# Redesigning a Nanobody Surface, One Residue at a Time

## The target and the starting design

The target is a bacterial response regulator, a member of the protein family that relays signals in two-component systems. The binder is a nanobody of 115 residues. Every pose and every verdict below was computed by structure prediction; nothing here was measured at the bench.

Target sequence: MAPKVLIVEDTPLNMELAKDILEVAGFEVLAAVDAAQCFAILADHRPDLILMDVQLPGKDGLQITRELRANPETQDLTIVAMTAYAMVEDERRIKEAGCDGYLTKPIQTRMLAKQVASLLNRKREGASRVPEQDGRAS

Starting nanobody sequence: EVQLVESGGGLVQAGESLRLSCAASGSLSDVLRIGWYRQPPGKQREGVAAIMKSGSTNYAESVKGRFAISKANAKNTVYLQMNSLRPEDTAVYYCKVNLWLAAYWGQGTQVTVSS

The two are predicted to dock like this:
Amino acid sequence: MAPKVLIVEDTPLNMELAKDILEVAGFEVLAAVDAAQCFAILADHRPDLILMDVQLPGKDGLQITRELRANPETQDLTIVAMTAYAMVEDERRIKEAGCDGYLTKPIQTRMLAKQVASLLNRKREGASRVPEQDGRAS
Amino acid sequence: EVQLVESGGGLVQAGESLRLSCAASGSLSDVLRIGWYRQPPGKQREGVAAIMKSGSTNYAESVKGRFAISKANAKNTVYLQMNSLRPEDTAVYYCKVNLWLAAYWGQGTQVTVSS
């Protein structure tokens, strides 16, 4: 079963680039350009990982993340920020919003699929295997 | 790596209370979020309660007002106070800790609520 990635990104070029790379690498990709589309997709799908652009018009990616963490139906989703800013204070803000990790923009075309796969594997580390909650998103 | 051990489960009558504990092998002060989850017999695991690094909490609608999550950083322990228990609360209860780039689960503790 192909791992499912939701990309939340308002810039068409960035969205196309990330989607193309991940699909070639064997991921199923869902795409949202803003918060409304993100929430609508999550009502019907449960991705294995969300790539959340921090810099979105209107409600930004960190605010979307805080809302997802406050909702018991979505609080356990794996959320990885995409950000142009990787200073120490930016990492703190990303952690405090509830993200599980981050990637810097511009997207490293040779590395993106490996980075996403690594983040998925790290989310599953621990004393027990995560049960089949991924099938409950629909 | 963090090891988590749940305890405090058992058999109780409907309407009674239990307090679950989740003891961590390391500090909980830097965790991003801590949650309690349960797997009822023959059903998929579901979220019950979570506490964020900020201290904010959330609860499944079915337990809101009856369950309370808390943590004691000095004891590296997370608690789930379960009041007004119902037969529907019967499940194996797990704690989970999310750290930066990692997550760990406990082994679970059985809670059985008889009518």

Residues are numbered straight along each chain, so the nanobody numbers do not follow an antibody numbering scheme.

In the starting model, the nanobody sat on a surface built from several helices, two strand residues and the loops between them. From CDR1, L32 packed on the target's K95, while R33 formed a salt bridge with D100 and hydrogen-bonded to the backbone of Q75 and G98, despite lying near the like-charged R69 and K123. From CDR2, M52 packed on R69, and N58 packed on A70 and hydrogen-bonded to the backbone of R69. CDR3 supplied the rest of the center: K96 paired with D76, W100 lay across I94, K95, D100, G101 and Y102, and L101 shared a backbone hydrogen bond with D100. At the edge, Y104 packed on G126.

Each variant below carried one edit and was compared with the parent, meaning the best design so far.

## N98G

The edit N98G, in the middle of CDR3, was expected to hurt binding, so the starting design remained the parent. N98 had only glancing contact with the target's D76, D100 and K123. With G98, the model gave no placement reliable enough to read contacts from. Glycine has no side chain and adds flexibility, which may have left this part of the loop less well held.

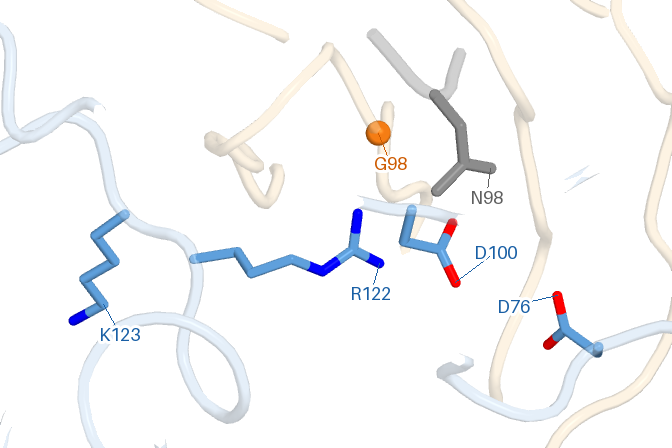
Close-up of N98G near target residues D76, D100, R122 and K123, with the old side chain in gray, the new one in orange and the target's residues in blue. Each close-up shows one of several predicted models, with close polar atoms joined by dashes; the description keeps to bonds found in a majority of the models.

## R33W

R33W, in CDR1, was predicted to bind more weakly, and the parent was kept. R33 had paired with the target's D100 and hydrogen-bonded to the backbone of Q75 and G98. W33 could not be placed with confidence. Tryptophan is large and aromatic but carries no charge, so it could not have replaced the salt bridge, a likely part of the loss.

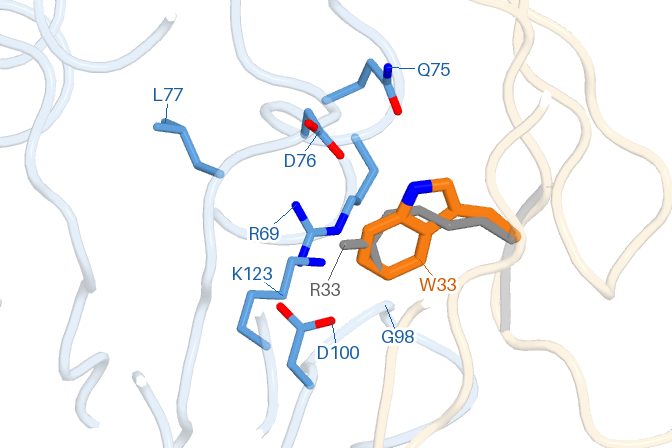
Close-up of R33W, with the variant laid onto the earlier design's pose, near target residues R69, Q75, D76, D100 and K123.

## Y104T

Y104T, near the end of CDR3, left the predicted binding about level, and the parent did not change. Y104 had packed on the target's G126; the smaller T104 held no steady contact, and the pose moved somewhat. The lost packing was apparently worth little, or the shift made up for it. The contacts do not say which.

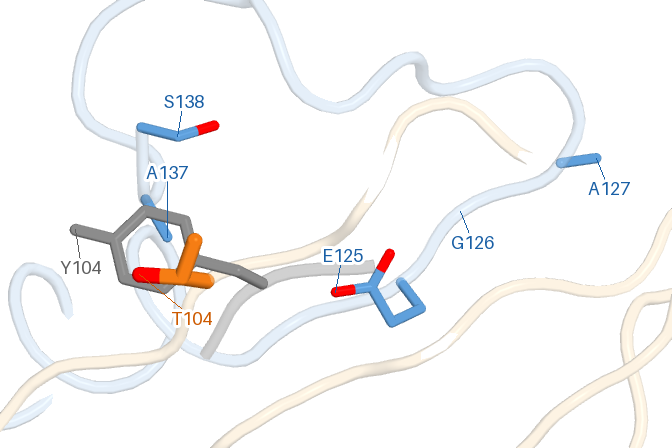
Close-up of Y104T near target residues E125, G126, A127, A137 and S138.

## L101Y

With L101Y, in CDR3, the modelled interaction got stronger, and this variant became the new parent. L101 had offered a backbone-to-backbone hydrogen bond with the target's D100. Y101 kept that bond, packed on G101 and L119, and used its side chain to hydrogen-bond to the backbone of Y102. The pose also shifted. Tyrosine joins an aromatic ring to a polar hydroxyl, which probably suits a spot offering both a packing surface and exposed backbone.

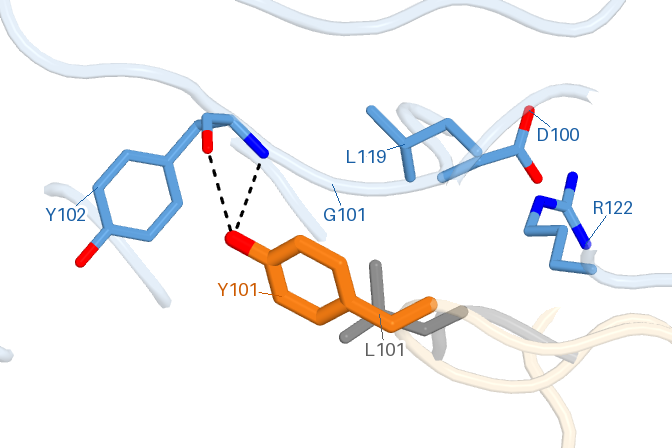
Close-up of L101Y near target residues D100, G101, Y102, L119 and R122.

## N58F

N58F, in CDR2, was expected to hurt when made in the parent carrying Y101, which was retained. N58 had hydrogen-bonded to the backbone of the target's R69. F58 packed on A70 instead, the pose shifted, and the binder's Y37 lost its hydrogen bond to Q75. Phenylalanine's side chain cannot hydrogen-bond, so here the gain in greasy contact seems not to have paid for the polar contacts lost.

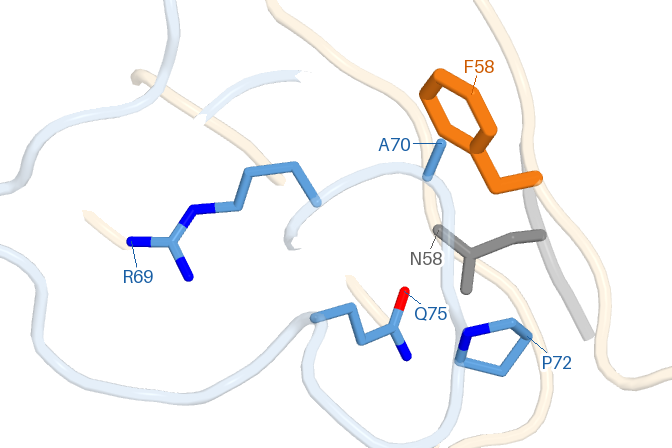
Close-up of N58F near target residues R69, A70, P72 and Q75.

## N98Y

N98Y, back in the middle of CDR3, was predicted to bind more tightly and became the new parent, now carrying Y98 and Y101. N98 had made only slight contact with the target's D76 and D100, whereas Y98 hydrogen-bonded to D76. The change had a price: Y37 lost its hydrogen bonds to Q75 and D76. A longer side chain that is still polar probably gave this position a firmer hold on the acidic loop residue.

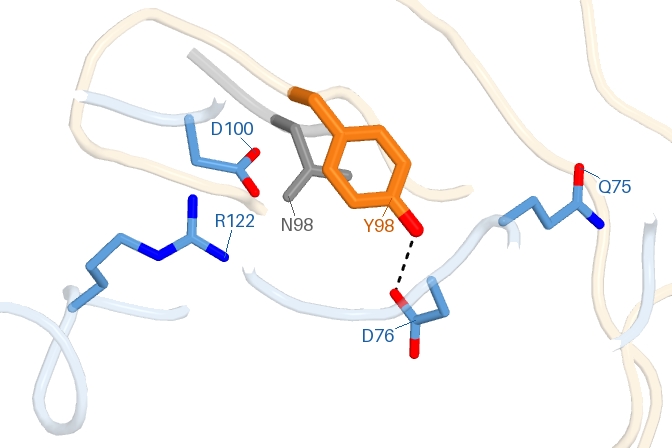
Close-up of N98Y near target residues Q75, D76, D100 and R122.

## W100N

W100N, in CDR3, was predicted to bind far more weakly, and the parent stood. W100 had covered a broad patch of the target: E91, I94, K95, D100, G101 and Y102. N100 had no dependable placement. Asparagine is small and polar, so it probably could not fill the space of a large aromatic ring.

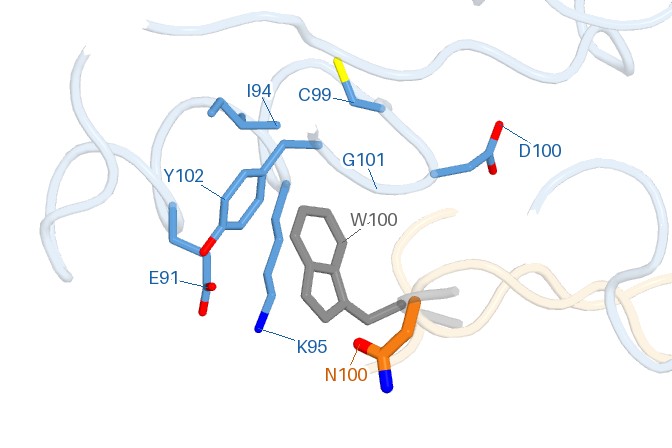
Close-up of W100N, with the variant laid onto the earlier design's pose, near target residues E91, I94, K95, D100, G101 and Y102.

## N58G

N58G, in CDR2, weakened the modelled interaction, and the parent was unchanged. N58 had packed on the target's A70 and hydrogen-bonded to the backbone of R69; G58 only brushed A70 and P72. The pose shifted, and the effects spread: R33 lost its bond to the backbone of G98, and Y101 lost its hydrogen bonds to D100 and Y102. A new bond from the backbone of A49 to Q75 did not make up the difference. With no side chain, glycine probably left this corner poorly anchored.

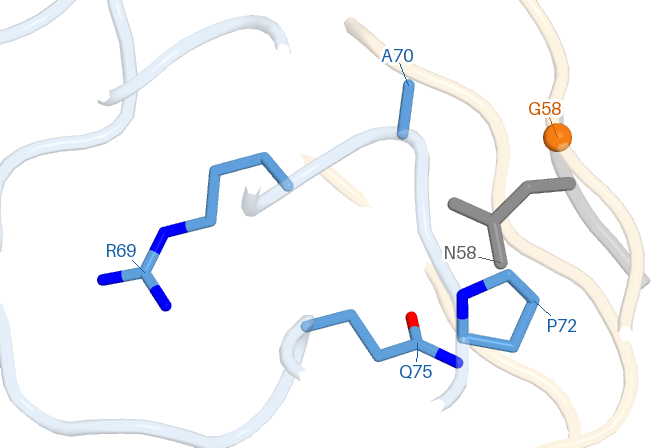
Close-up of N58G near target residues R69, A70, P72 and Q75.

## W100F

W100F was predicted to make no clear difference, so the parent stayed in place. F100 packed on the same six target residues as W100: E91, I94, K95, D100, G101 and Y102. Elsewhere, Y37 regained a hydrogen bond to Q75, while R33 lost one to the backbone of Q75 and Y104 lost its packing on E125. Beside W100N, this suggests that the position needs a large aromatic side chain more than it needs tryptophan itself.

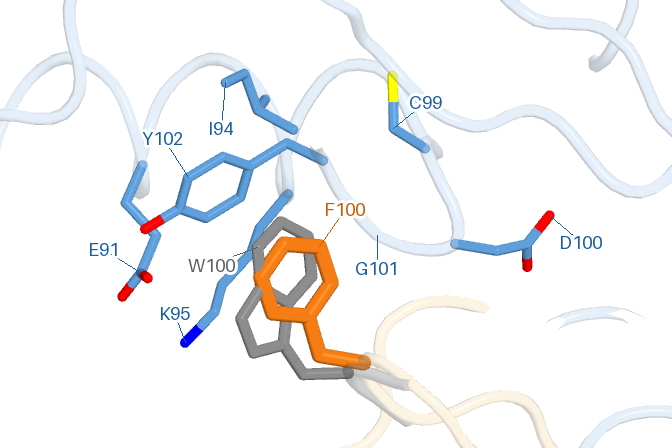
Close-up of W100F near target residues E91, I94, K95, D100, G101 and Y102.

## Y101G

Y101G was expected to hurt, and the parent kept its tyrosine. G101 of the binder preserved the backbone hydrogen bond with the target's D100 but lost the packing on the target's own G101 and L119, along with the bond to the backbone of Y102. R33 also lost its bond to the backbone of Q75, and W100 its packing on E91. The backbone bond alone was evidently not enough; the tyrosine side chain appears to do real work.

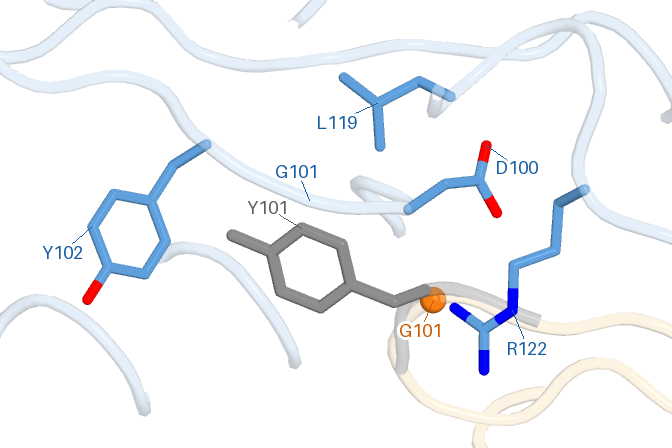
Close-up of Y101G near target residues D100, G101, Y102, L119 and R122.

## M52N

M52N, in CDR2, came out about even with the parent, which was carried on. M52 had packed on the target's R69, and the shorter, polar N52 held no steady contact. Y104 also lost its packing on E125. That neither loss showed in the prediction suggests that both contacts were minor.

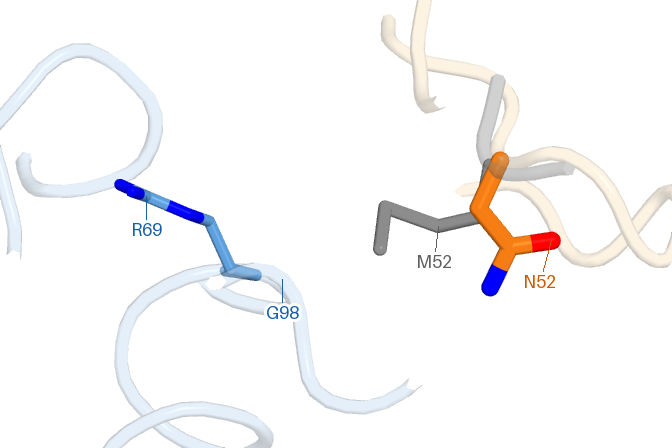
Close-up of M52N near target residues R69 and G98.

## Y101E

Y101E was predicted to bind more weakly, leaving the parent as it was. E101 kept the backbone bond with the target's D100 and packed on L119 and R122, but it gave up the packing on G101 and the side-chain bond to the backbone of Y102. Y104 gained packing on G126, and W100 lost E91. A negative charge near R122 might look attractive, yet it did not replace what tyrosine offered. Like leucine and glycine at this position, glutamate lacked the bond to Y102.

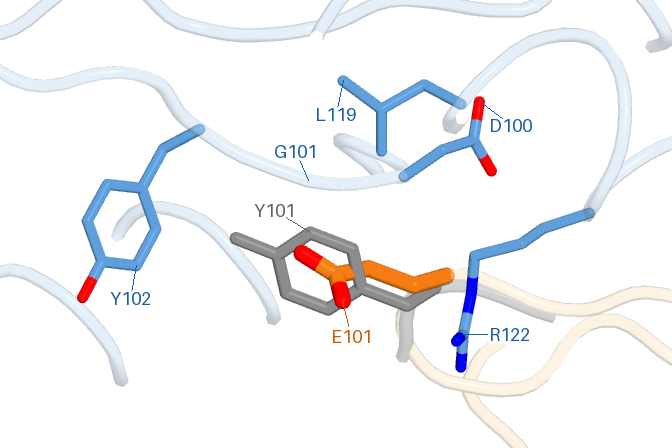
Close-up of Y101E near target residues D100, G101, Y102, L119 and R122.

## N58F, with Y98 in place

N58F was made again, this time in the parent carrying both Y98 and Y101, and it was predicted to bind more tightly. It became the new parent. N58 had packed on the target's A70 and bonded to the backbone of R69; F58 kept the first contact and lost the second. A103 gained packing on K123, while Y104 lost E125. One possible reason for the change from the earlier attempt is that Y37 had already given up its bond to Q75, so that loss could not recur.

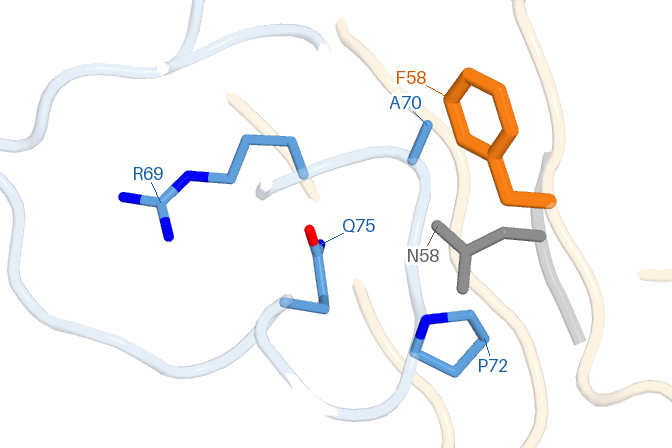
Close-up of N58F, made in the parent carrying Y98, near target residues R69, A70, P72 and Q75.

## L32R

L32R, in CDR1, was predicted to bind far more weakly, and the parent was not replaced. L32 had packed on the target's K95, while R32 had no trustworthy placement. Putting a positive charge beside a lysine invites repulsion, a likely contributor.

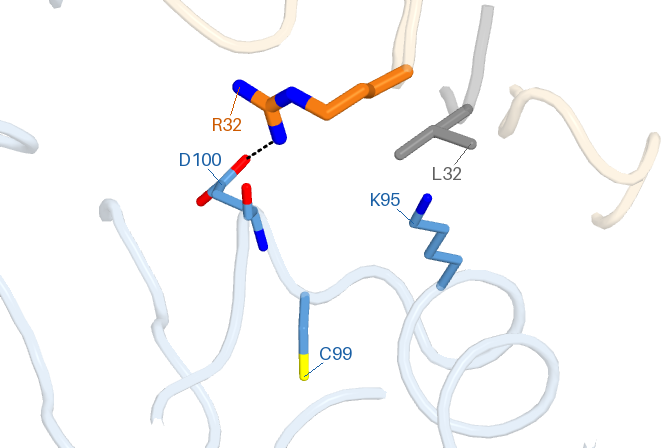
Close-up of L32R near target residues K95, C99 and D100.

## R33K

R33K, also in CDR1, was expected to hurt badly, so the parent held. R33 had paired with the target's D100, bonded to the backbone of G98 and packed on R69. K33 could not be placed with confidence, although it carries the same charge. Charge alone therefore seems insufficient; arginine's broader charged group can serve several partners at once, which lysine does less well.

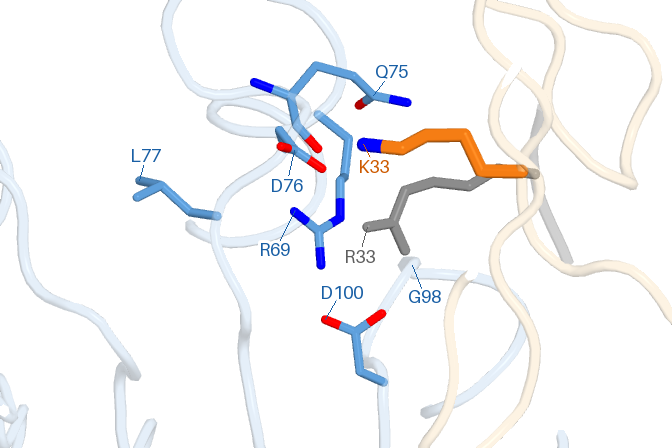
Close-up of R33K, with the variant laid onto the earlier design's pose, near target residues R69, Q75, G98 and D100.

## K96L

K96L, at the start of CDR3, made the modelled interaction much weaker, and the parent went forward unchanged. K96 had formed a salt bridge with the target's D76; L96 merely grazed that residue, and A50 lost its packing on Q75. Leucine has no charge to offer an aspartate, which probably accounts for much of the drop.

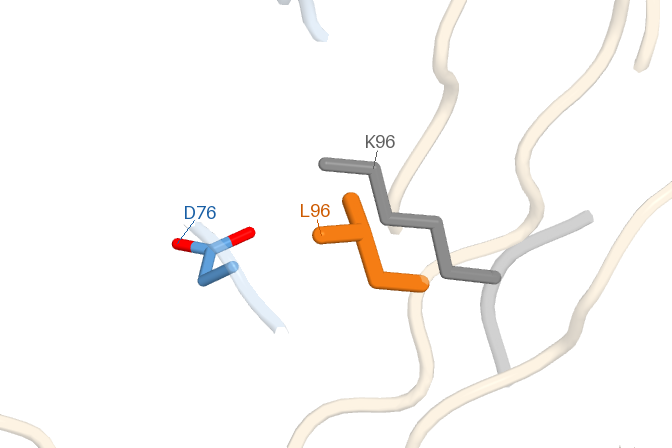
Close-up of K96L near target residue D76.

## Y59F

Y59F, beside F58 in CDR2, was predicted to perform about as well as the parent, which was retained. Both Y59 and F59 had only light contact with the target's P72, so removing the hydroxyl changed little there. Y37 gained packing on Q75, while A50 lost Q75 and A103 lost K123.

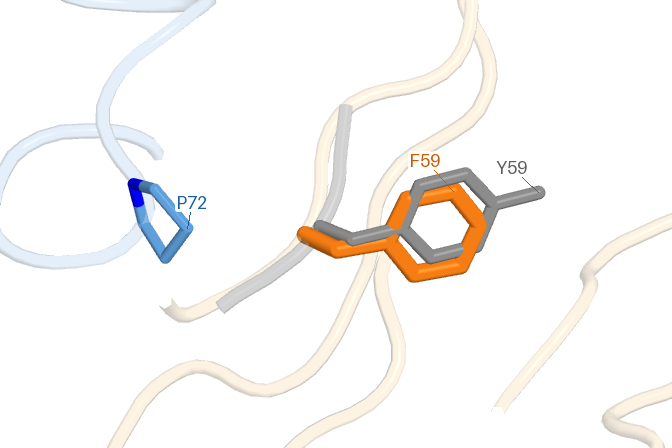
Close-up of Y59F near target residue P72.

## L32Y

L32Y was predicted to bind far more weakly, and the parent stayed. L32 had packed on the target's K95; Y32 had no reliable placement. Charge cannot explain this result, since tyrosine is neutral here. Both tyrosine and arginine are larger and more polar than leucine, so the site may favor a compact, greasy side chain, though the contacts do not prove it.

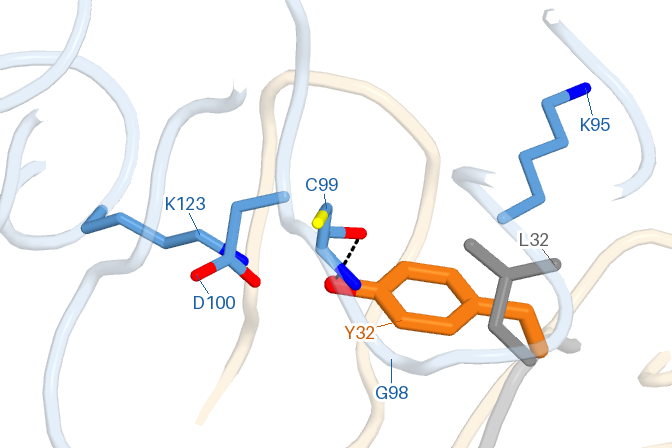
Close-up of L32Y near target residues K95, G98, C99, D100 and K123.

## The final design

The best design carried three edits relative to the start: L101Y, N98Y and N58F. Together they were predicted to bind far more tightly than the starting nanobody, with moderate confidence in the modelled interface.

Final nanobody sequence: EVQLVESGGGLVQAGESLRLSCAASGSLSDVLRIGWYRQPPGKQREGVAAIMKSGSTFYAESVKGRFAISKANAKNTVYLQMNSLRPEDTAVYYCKVYLWYAAYWGQGTQVTVSS

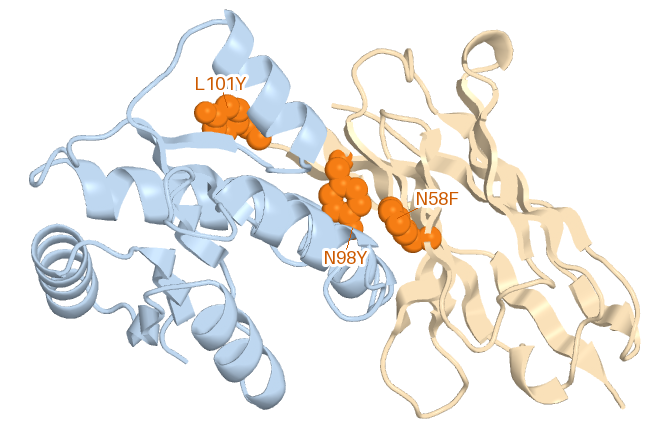
The whole final complex, with the target in pale blue, the binder in pale orange, and the side chains that differ from the start shown as orange spheres.

## What this target wants from a binder

The predictions favor a binder that meets the target's two acidic loop residues, D76 and D100, with well-placed positive charge. On the binder, K96 paired with D76 and R33 with D100, and replacing either was expected to hurt. At position 33 even lysine failed, so the predictions favor arginine specifically.

Between those charges, the predictions favor aromatic side chains in CDR3. Position 100 needs a large ring to cover I94, K95, D100, G101 and Y102; phenylalanine served about as well as tryptophan, and asparagine did not. Position 101 favors tyrosine, which packs on G101 and L119 and bonds to the backbone of Y102. Leucine, glycine and glutamate all ranked below it. Position 98 also favors tyrosine, which can reach D76.

In CDR1, position 32 favors leucine against K95. In CDR2, position 58 favors phenylalanine against A70, but only with Y98 already present; without it, the same edit was expected to hurt. That is a reason to retest an edit after its surroundings change.

The choices to avoid are positive charge at position 32, loss of the ring at position 100, and glycine at positions 58, 98 and 101. Positions 52, 59 and 104 each tolerated the one edit tried, so they look like freer places to vary. All of this remains a set of predictions until binding is measured.